# Refining a nanobody against a peptidase A2 domain protein

The target is the Peptidase A2 domain-containing protein from Candidatus Hakubella thermalkaliphila.

Target sequence: MIRFPYLRIGNDSYPVIPIRLYGPDGNVLTRALLDSGARISLFQADLAQAIGVDVESGEPIYLEGIGGRILGYTHTLTYEINGHTFIGRIAFSRELLISFNLPGRHGFFENFAVVFDESRQEIRLLTE

Starting nanobody, numbered sequentially along the chain: QVQLQESGGGLVQPGGSLRLSCAASGSTDDIEFMGWYRQPPGKQREWVATILDDGKTTYADSVKGRFAISRDNAKNTVYLQMNDLKPEDTAVYYCNAKVLFPPSWGQGTQVTVSS

The predicted pose of the binder on its target:
């Protein structure tokens, strides 16, 4: 079981967790908002550049959101949460400039049962 | 919030060198990593180099072997050493800090490589 307190941002607290992404040229620690409504794991392209992933070499995918449709490219990467490693499909997008990174059902939630505990302001990830 | 201030730009002849600096202030503990971008005249902004929290560096192919990014953690300052400058390196250079949201940018510093 992995536990994270919610992250305070301004006057609110959000289920944001640290995630380390691994690529050919290194690894980067970033933060992502857990949103159970997100179908595809979606991360900003600057993370891909930082770890040596060629964004456009991935398989293209269109992602629907409130702000419209955006273009991403899927890659299979190793990622790490609290010292535990996983393999997942992650889309990178150059169009995701001013939004959270969003782990999604594919590539992330399928590896966990996730508990959003609002009363404790805490995320719990249950592994098999 | 994170504020970024670039300095060190200027006019240089081909083959010359410049060192850019980027001082970060404000909520610097929120910074995940820092890097440099540039915008050549009439072109879109393009990535140049990144330095990660563990000190690892990555570079765009066009600058590998000529540019070196480094960091002074005590001063919250990132540097870009630019050697063997070419006319195509002429651009406004921007410092960037990756934070949770939104990313922070400096105002830019002009580098002009001209004979």
């Amino acid at each position: 079981m992995i536990r994270f307190p919610y992250l305070r941002i301004g006057n609110d607290s959000y289920p944001v967790i640290p995630i380390r992404l691994y690529g050919p040229d290194g690894n980067v620690l970033t933060r992502a908002l857990l949103d159970s409504g997100a179908r595809i794991s979606l991360f900003q392209a600057d993370l891909a550049q930082a770890i040596g992933v060629d964004v456009e070499s991935g398989e293209p995918i269109y992602l629907e959101g409130i702000g419209g449709r955006i273009l991403g490219y899927t890659h299979t990467l190793t990622y790490e949460i609290n010292g535990h490693t996983f393999i997942g499909r992650i889309a990178f997008s150059r169009e995701l400039l001013i939004s959270f990174n969003l782990p999604g059902r594919h590539g992330f939630f399928e590896n966990f049962a996730v508990v959003f505990d609002e009363s404790r302001q805490e995320i719990r990830l249950l592994t098999e | 919030q994170v504020q970024l201030q670039e300095s060190g730009g200027g006019l240089v002849q081909p083959g010359g060198s410049l060192r850019l600096s980027c001082a970060a202030s404000g909520s610097t503990d929120d910074i995940e990593f820092m890097g440099w971008y540039r915008q050549p005249p009439g072109k879109q902004r393009e990535w140049v180099a990144t330095i990660l929290d563990d000190g690892k560096t990555t570079y765009a192919d066009s600058v590998k072997g000529r540019f070196a990014i480094s960091r002074d953690n005590a001063k919250n300052t990132v540097y870009l050493q630019m050697n063997d400058l070419k006319p195509e390196d002429t651009a406004v250079y921007y410092c960037n800090a990756k934070v949770l949201f939104p990313p922070s940018w400096g105002q830019g510093t002009q580098v002009t490589v001209s004979s």

All structures and outcomes here are computed predictions, untested by experiment.

## Candidate 1: F33→Y + L100→I

Q: The binder's F33, in CDR1, rests against target V28, D46 and L47, while its L100, in CDR3, meets target I9, R31 and F100. Would this candidate lose grip?

A: Yes, its predicted grip loosens. No reliable pose emerges, so contacts cannot show whether the added hydroxyl or the differently branched isoleucine is responsible. The starting design remains the template, the best so far.

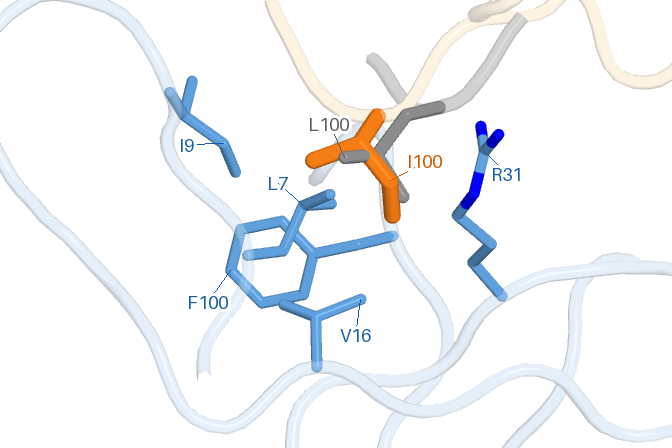
L100→I, with the old side chain gray, the new one orange, and target L7, I9, V16, R31 and F100 blue. In every panel, a dashed line is a polar contact in that particular model; the text counts only contacts that most of the models share.

## Candidate 2: T58→L + K98→H

Q: T58 in CDR2 grazes target D25, Q49 and A50. K98 in CDR3 hydrogen-bonds to target Q44 and forms a salt bridge with D46. Would I regret ordering these replacements?

A: Probably; predicted binding gets worse, and the binder's placement is uncertain. Histidine is shorter than lysine and mostly neutral, so it may fail to sustain the salt bridge.

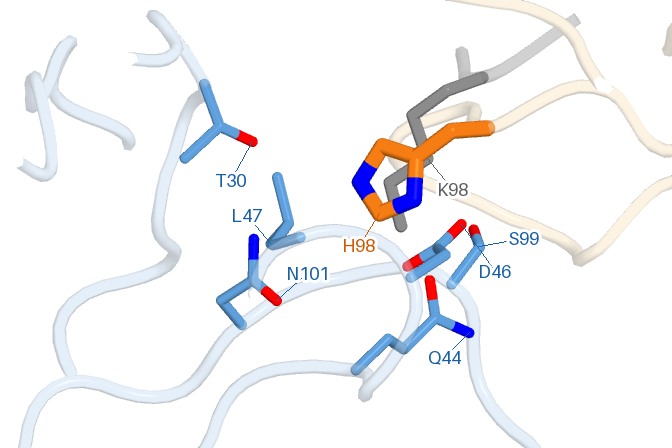
K98→H among target T30, Q44, D46 and L47.

## Candidate 3: P102→L + P103→L

Q: In CDR3, P102 has no lasting contact with the target, and P103 only brushes target L97. Do leucines here make the binder bind better?

A: Yes, predicted binding goes up, and this becomes the template. L102 still finds no steady partner, but L103 settles against target Q44 and the pose shifts. The binder's framework Y37 now hydrogen-bonds to target D46, and its L52 reaches target A50.

In exchange, binder D30 loses its backbone hydrogen bond to target R31, while binder F33 and T50 leave target V28 and A50, respectively. Removing the rigid prolines may let the loop seat better, though neither replacement can be credited alone.

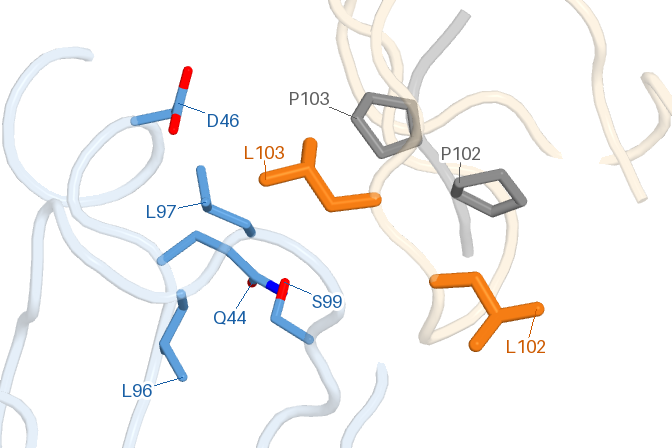
P102→L + P103→L with target Q44, D46, L96, L97 and S99.

## Candidate 4: L52→D + K98→W

Q: L52 in CDR2 lies against target V28 and A50. Binder K98 now leans on target Q44 and hydrogen-bonds to T30 and the R31 backbone. Should this candidate be considered a downgrade?

A: Yes, a large predicted downgrade, with no dependable pose. Aspartate brings charge to a nonpolar patch, and bulky tryptophan lacks lysine's flexible amine tip. Either could hurt.

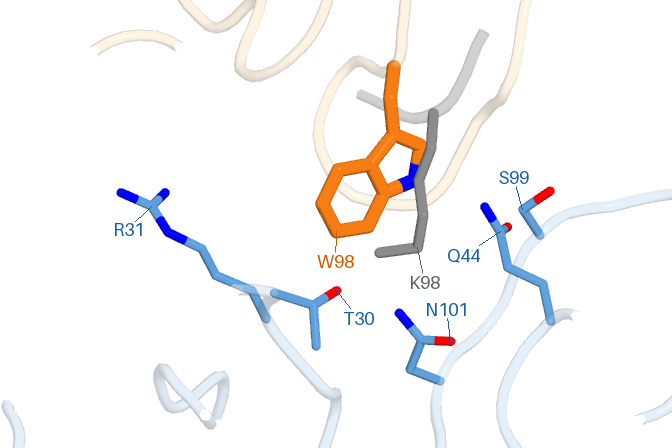
K98→W beside target T30, R31 and Q44.

## Candidate 5: D30→Q + K98→H

Q: D30 in CDR1 sits against target R31, and binder K98 engages target T30, R31 and Q44. Is this candidate worth synthesizing for tighter binding?

A: No, it is predicted to bind far worse, and its contacts are unresolved. Both candidates containing H98 fall behind, which casts suspicion on the histidine without isolating it.

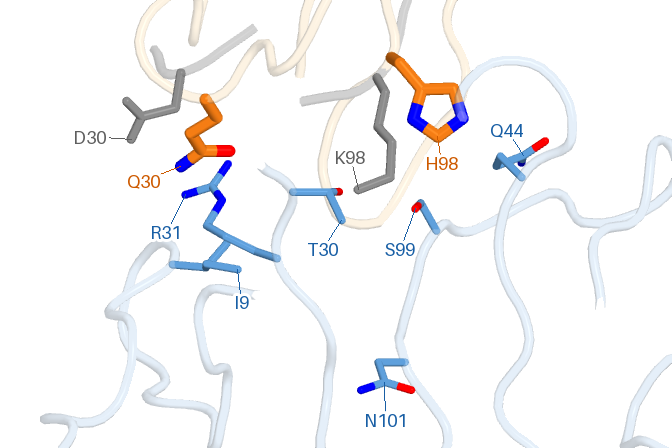
D30→Q + K98→H with target T30, R31 and Q44.

## Candidate 6: E32→I + F101→E

Q: E32 in CDR1 hydrogen-bonds to target T30 and the R31 backbone. F101 in CDR3 nestles among target I9, Y14, V16 and L33. Do these replacements make a weaker binder?

A: Yes, much weaker in the prediction, which offers no trustworthy pose. Both look chemically mismatched: isoleucine's side chain cannot hydrogen-bond, and glutamate would put a charge in a hydrophobic patch.

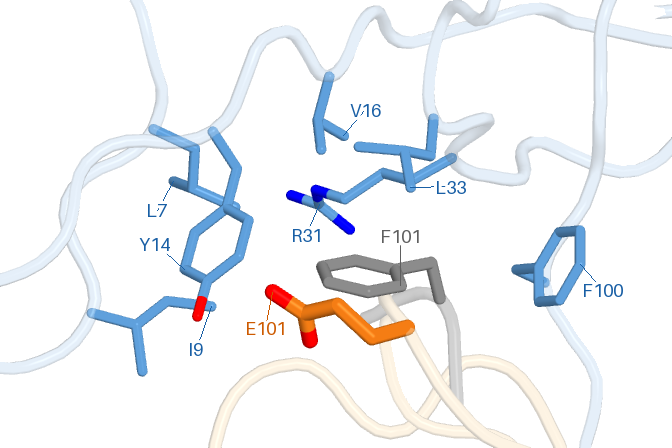
F101→E, laid onto the template's pose, with target I9, Y14, V16 and L33.

## Candidate 7: T58→A + L100→Y

Q: T58 in CDR2 skims target Q49 and A50, and L100 in CDR3 presses on target L7 and I9. If this candidate were made, would it lose grip?

A: No, its predicted grip tightens, making it the new template. A58 and Y100 keep the same partners as their predecessors, so the contacts do not explain the gain. Tyrosine's broad ring may cover the nonpolar surface better, but the alanine could also contribute.

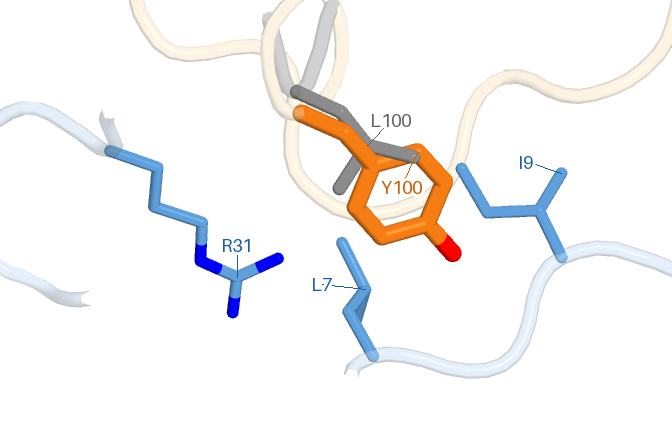
L100→Y beside target L7, I9 and R31.

## Candidate 8: L52→P + L103→H

Q: Binder L52 covers target V28 and A50, and in this template binder L103 rests on target L97. Is this an order I'd regret?

A: Probably; predicted binding gets far worse, leaving no clear pose. Proline may distort the CDR2 backbone, and polar histidine may be a poor substitute for leucine against a greasy neighbour.

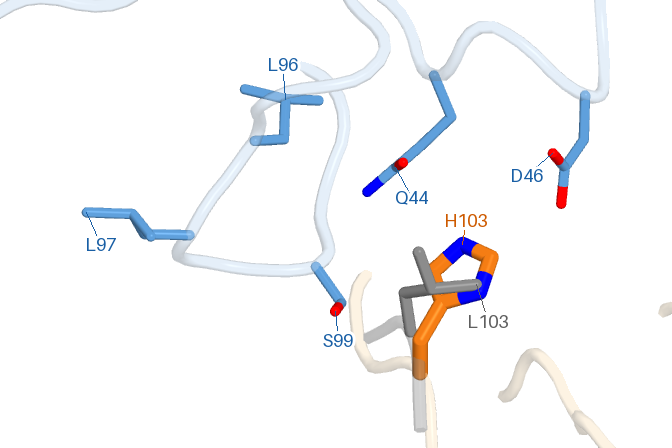
L103→H with target Q44, D46, L96 and L97.

## Candidate 9: N96→S + K98→Y

Q: In CDR3, N96 hydrogen-bonds to target D46, and K98 to target T30, Q44 and the R31 backbone. Does this pair improve binding?

A: No, it is expected to bind much worse and cannot be placed reliably. Serine may be too short to reach target D46, and a stiff tyrosine seems unlikely to reproduce lysine's bonds.

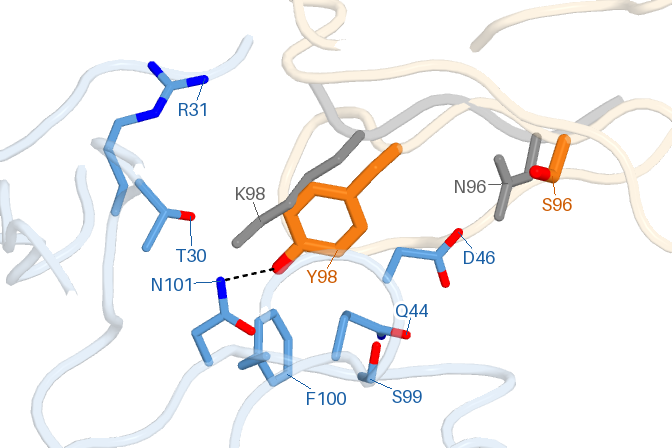
N96→S + K98→Y among target T30, R31, Q44 and D46.

## Candidate 10: F33→P + K56→D

Q: Binder F33 lies over target D46 and L47, while K56 in CDR2 hydrogen-bonds to the backbone of target D25. Is this a step down from the template?

A: Yes, a steep one by prediction, with the binding geometry unsettled. Proline removes the aromatic surface and may bend CDR1. Aspartate cannot donate lysine's hydrogen bond and may be repelled by target D25.

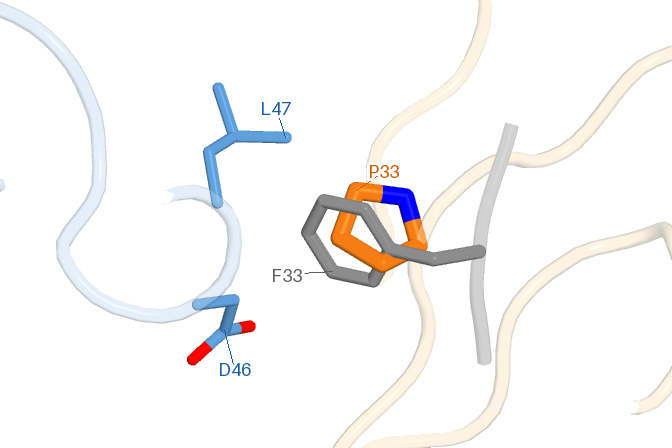
F33→P beside target D46 and L47.

## Candidate 11: N96→Y + K98→Y

Q: Binder N96 bonds to target D46, and binder K98 to target T30, R31 and Q44. Is a double tyrosine worth making if the goal is tighter binding?

A: No, its predicted binding is far worse, and no convincing pose appears. The rings may crowd this polar region. Small and large residues at 96 both fare badly, but each comes with Y98, so position 96's own role stays open.

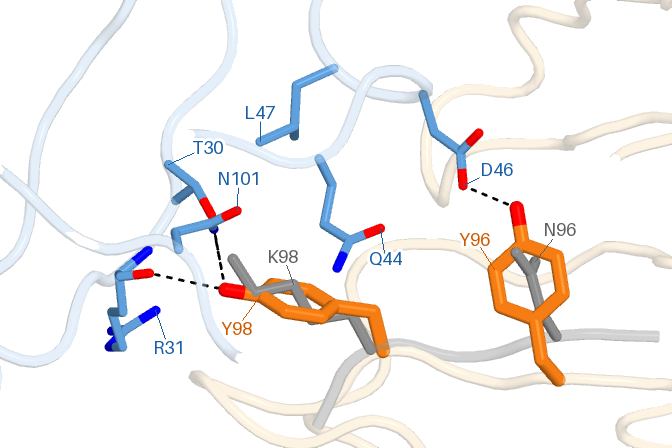
N96→Y + K98→Y with target T30, R31, Q44 and D46.

## Candidate 12: F33→N + T50→R

Q: Binder F33 contacts target D46 and L47, and T50 in CDR2 only just reaches that same aspartate. Do these replacements weaken the binder?

A: Yes, it is modelled as far weaker. Arginine near an acid sounds attractive, but there is no credible pose to support a salt bridge. Its bulk, or the loss of the phenyl ring, may outweigh any attraction.

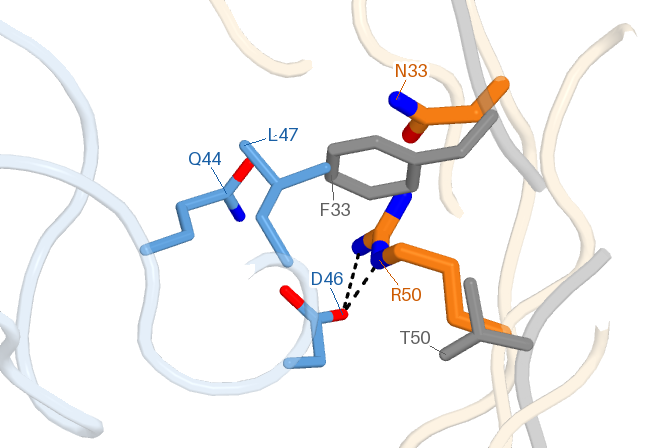
F33→N + T50→R with target Q44, D46 and L47.

## Candidate 13: E32→G + K98→R

Q: Binder E32 and K98 both hydrogen-bond to target T30 and the R31 backbone, and the lysine also bonds to and rests on target Q44. Would this candidate's grip slip?

A: Yes, its predicted grip loosens greatly. R98 keeps those hydrogen bonds and adds target N101, though it no longer lies against Q44, and binder L102 picks up target F100. G32, however, makes no lasting contact. Losing the glutamate plausibly costs more than the new contacts repay, although arginine may share the blame.

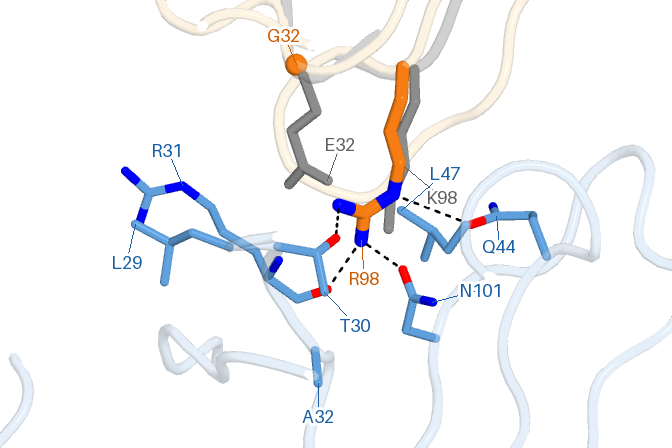
E32→G + K98→R among target T30, R31, Q44 and N101.

## Candidate 14: D30→Q + D54→T

Q: Binder D30 now forms a salt bridge with target R31, while D54 in CDR2 has no regular partner on the target. Would I regret ordering this one?

A: No, predicted binding improves, and it takes over as the template. Q30 hydrogen-bonds to target R31, and binder E32 gains a salt bridge with that arginine. T54 remains without steady contact.

Neutralizing position 30 may free the arginine to pair with E32, though an indirect effect of T54 is possible. Q30 also appears in candidate 5, which further implicates H98 there.

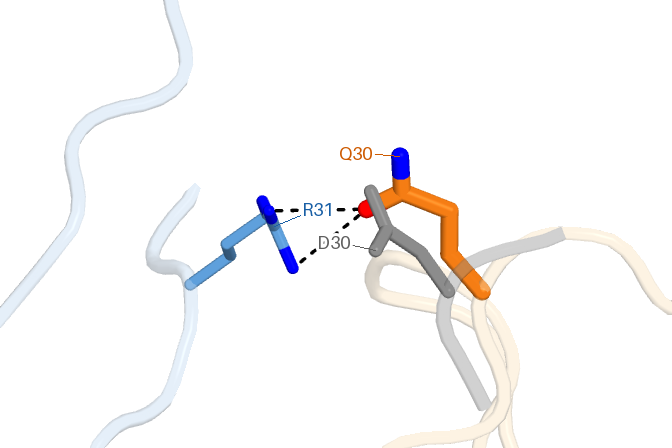
D30→Q beside target R31.

## Candidate 15: N96→D + F101→N

Q: Binder N96 hydrogen-bonds to target D46. Binder F101 sits among target I9, Y14 and V16 and bonds backbone to backbone with target S99. Should we count this candidate as a downgrade?

A: Yes, a major predicted downgrade, without a well-defined pose. D96 would probably repel target D46, and small, polar asparagine likely leaves the hydrophobic patch poorly covered.

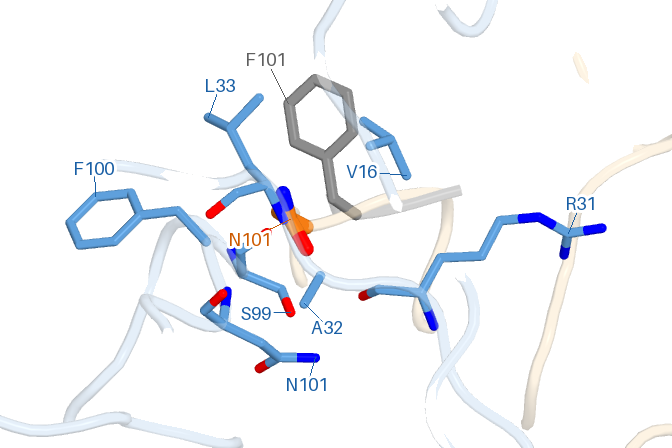
F101→N, overlaid on the template's pose, with target V16, L33, S99 and F100.

## Candidate 16: F101→W + L103→Y

Q: In CDR3, F101 meets target I9, Y14, V16 and S99, and L103 leans on target Q44. Are larger aromatics worth synthesizing?

A: No, predicted binding is far worse. W101 adds target L33 but loses the backbone bond to S99. Y103 touches target Q44, D46 and L96 and hydrogen-bonds to the aspartate. Elsewhere, binder E32 loses its salt bridge to target R31, and binder K98 its hydrogen bond to target Q44. The extra bulk seems to buy local contact at the expense of existing polar bonds.

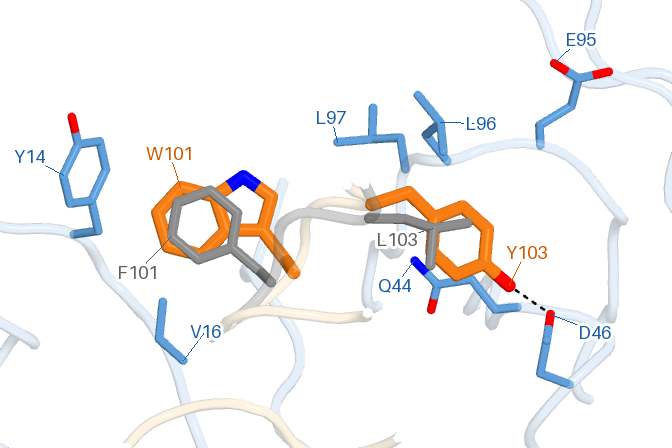
F101→W + L103→Y with target Y14, V16, Q44, D46 and L96.

## Candidate 17: F33→D + Y100→F

Q: Binder F33 rests on target D46 and L47, and binder Y100 on target L7 and I9. Does this pair make binding weaker?

A: Yes, far weaker as computed, and the new contacts are unclear. Placing an acid beside target D46 looks more damaging than removing tyrosine's hydroxyl, but the effects are not separated.

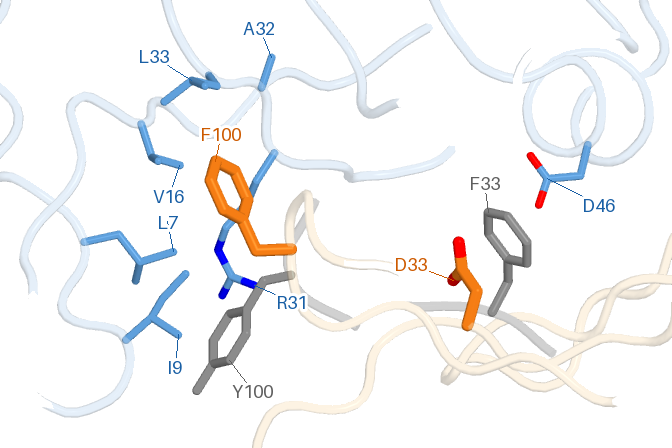
F33→D + Y100→F with target L7, I9, R31 and D46.

## Candidate 18: F33→D + N96→W

Q: Binder F33 lies against target D46 and L47, and binder N96 hydrogen-bonds to the same aspartate. Would this candidate lose its hold?

A: Yes, its predicted hold loosens sharply, and its position is uncertain. Charge repulsion from D33 and crowding by W96 are both plausible causes. The template stays.

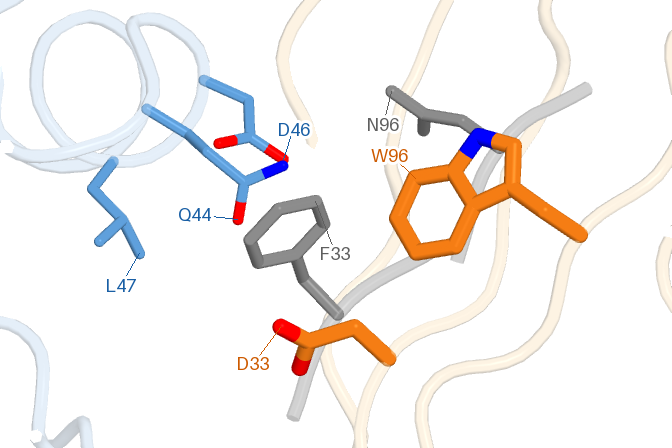
F33→D + N96→W beside target Q44, D46 and L47.

## What this target wants from a binder

Candidate 14 is the best design, predicted to bind far better than the start. It carries D30→Q + D54→T + T58→A + L100→Y + P102→L + P103→L.

Final sequence: QVQLQESGGGLVQPGGSLRLSCAASGSTDQIEFMGWYRQPPGKQREWVATILDTGKTAYADSVKGRFAISRDNAKNTVYLQMNDLKPEDTAVYYCNAKVYFLLSWGQGTQVTVSS

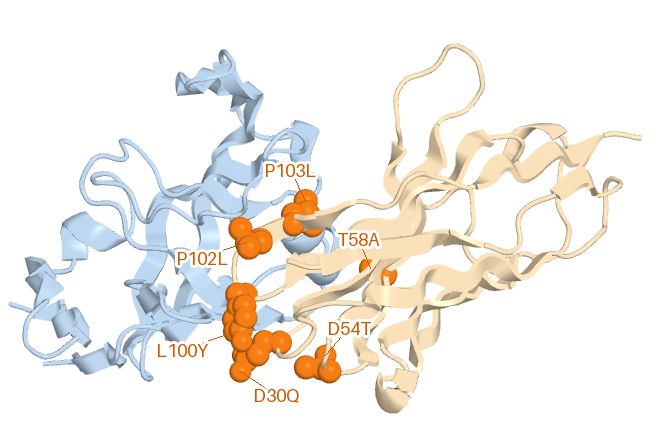
The final complex, with the target pale blue, the binder pale orange, and side chains that differ from the start as orange spheres.

Because replacements come in pairs, preferences at single positions are inferences. The predictions favor a polar core in which binder K98 bonds to target T30, Q44 and, in the final model, S99. They favor an acid at binder position 32 for target T30 and R31, with neutral Q30 alongside. Hydrogen-bond donors complete the network: binder Y37 and N96 for target D46, and binder K56 for the backbone of target D25.

Around that core, they favor well-fitted hydrophobic side chains. The binder's aromatics are F33 on target D46 and L47, W47 on target Q49, Y100 on target L7 and I9, and F101 on target I9, Y14 and V16. Leucine suits position 52, facing target V28 and A50, and the pair at 102 and 103, the latter against target Q44.

The predictions argue against replacing K98 or E32, putting small polar or acidic residues at 33, 52 or 101, introducing proline at 33 or 52, and enlarging 101 and 103 together, even when that creates new contacts.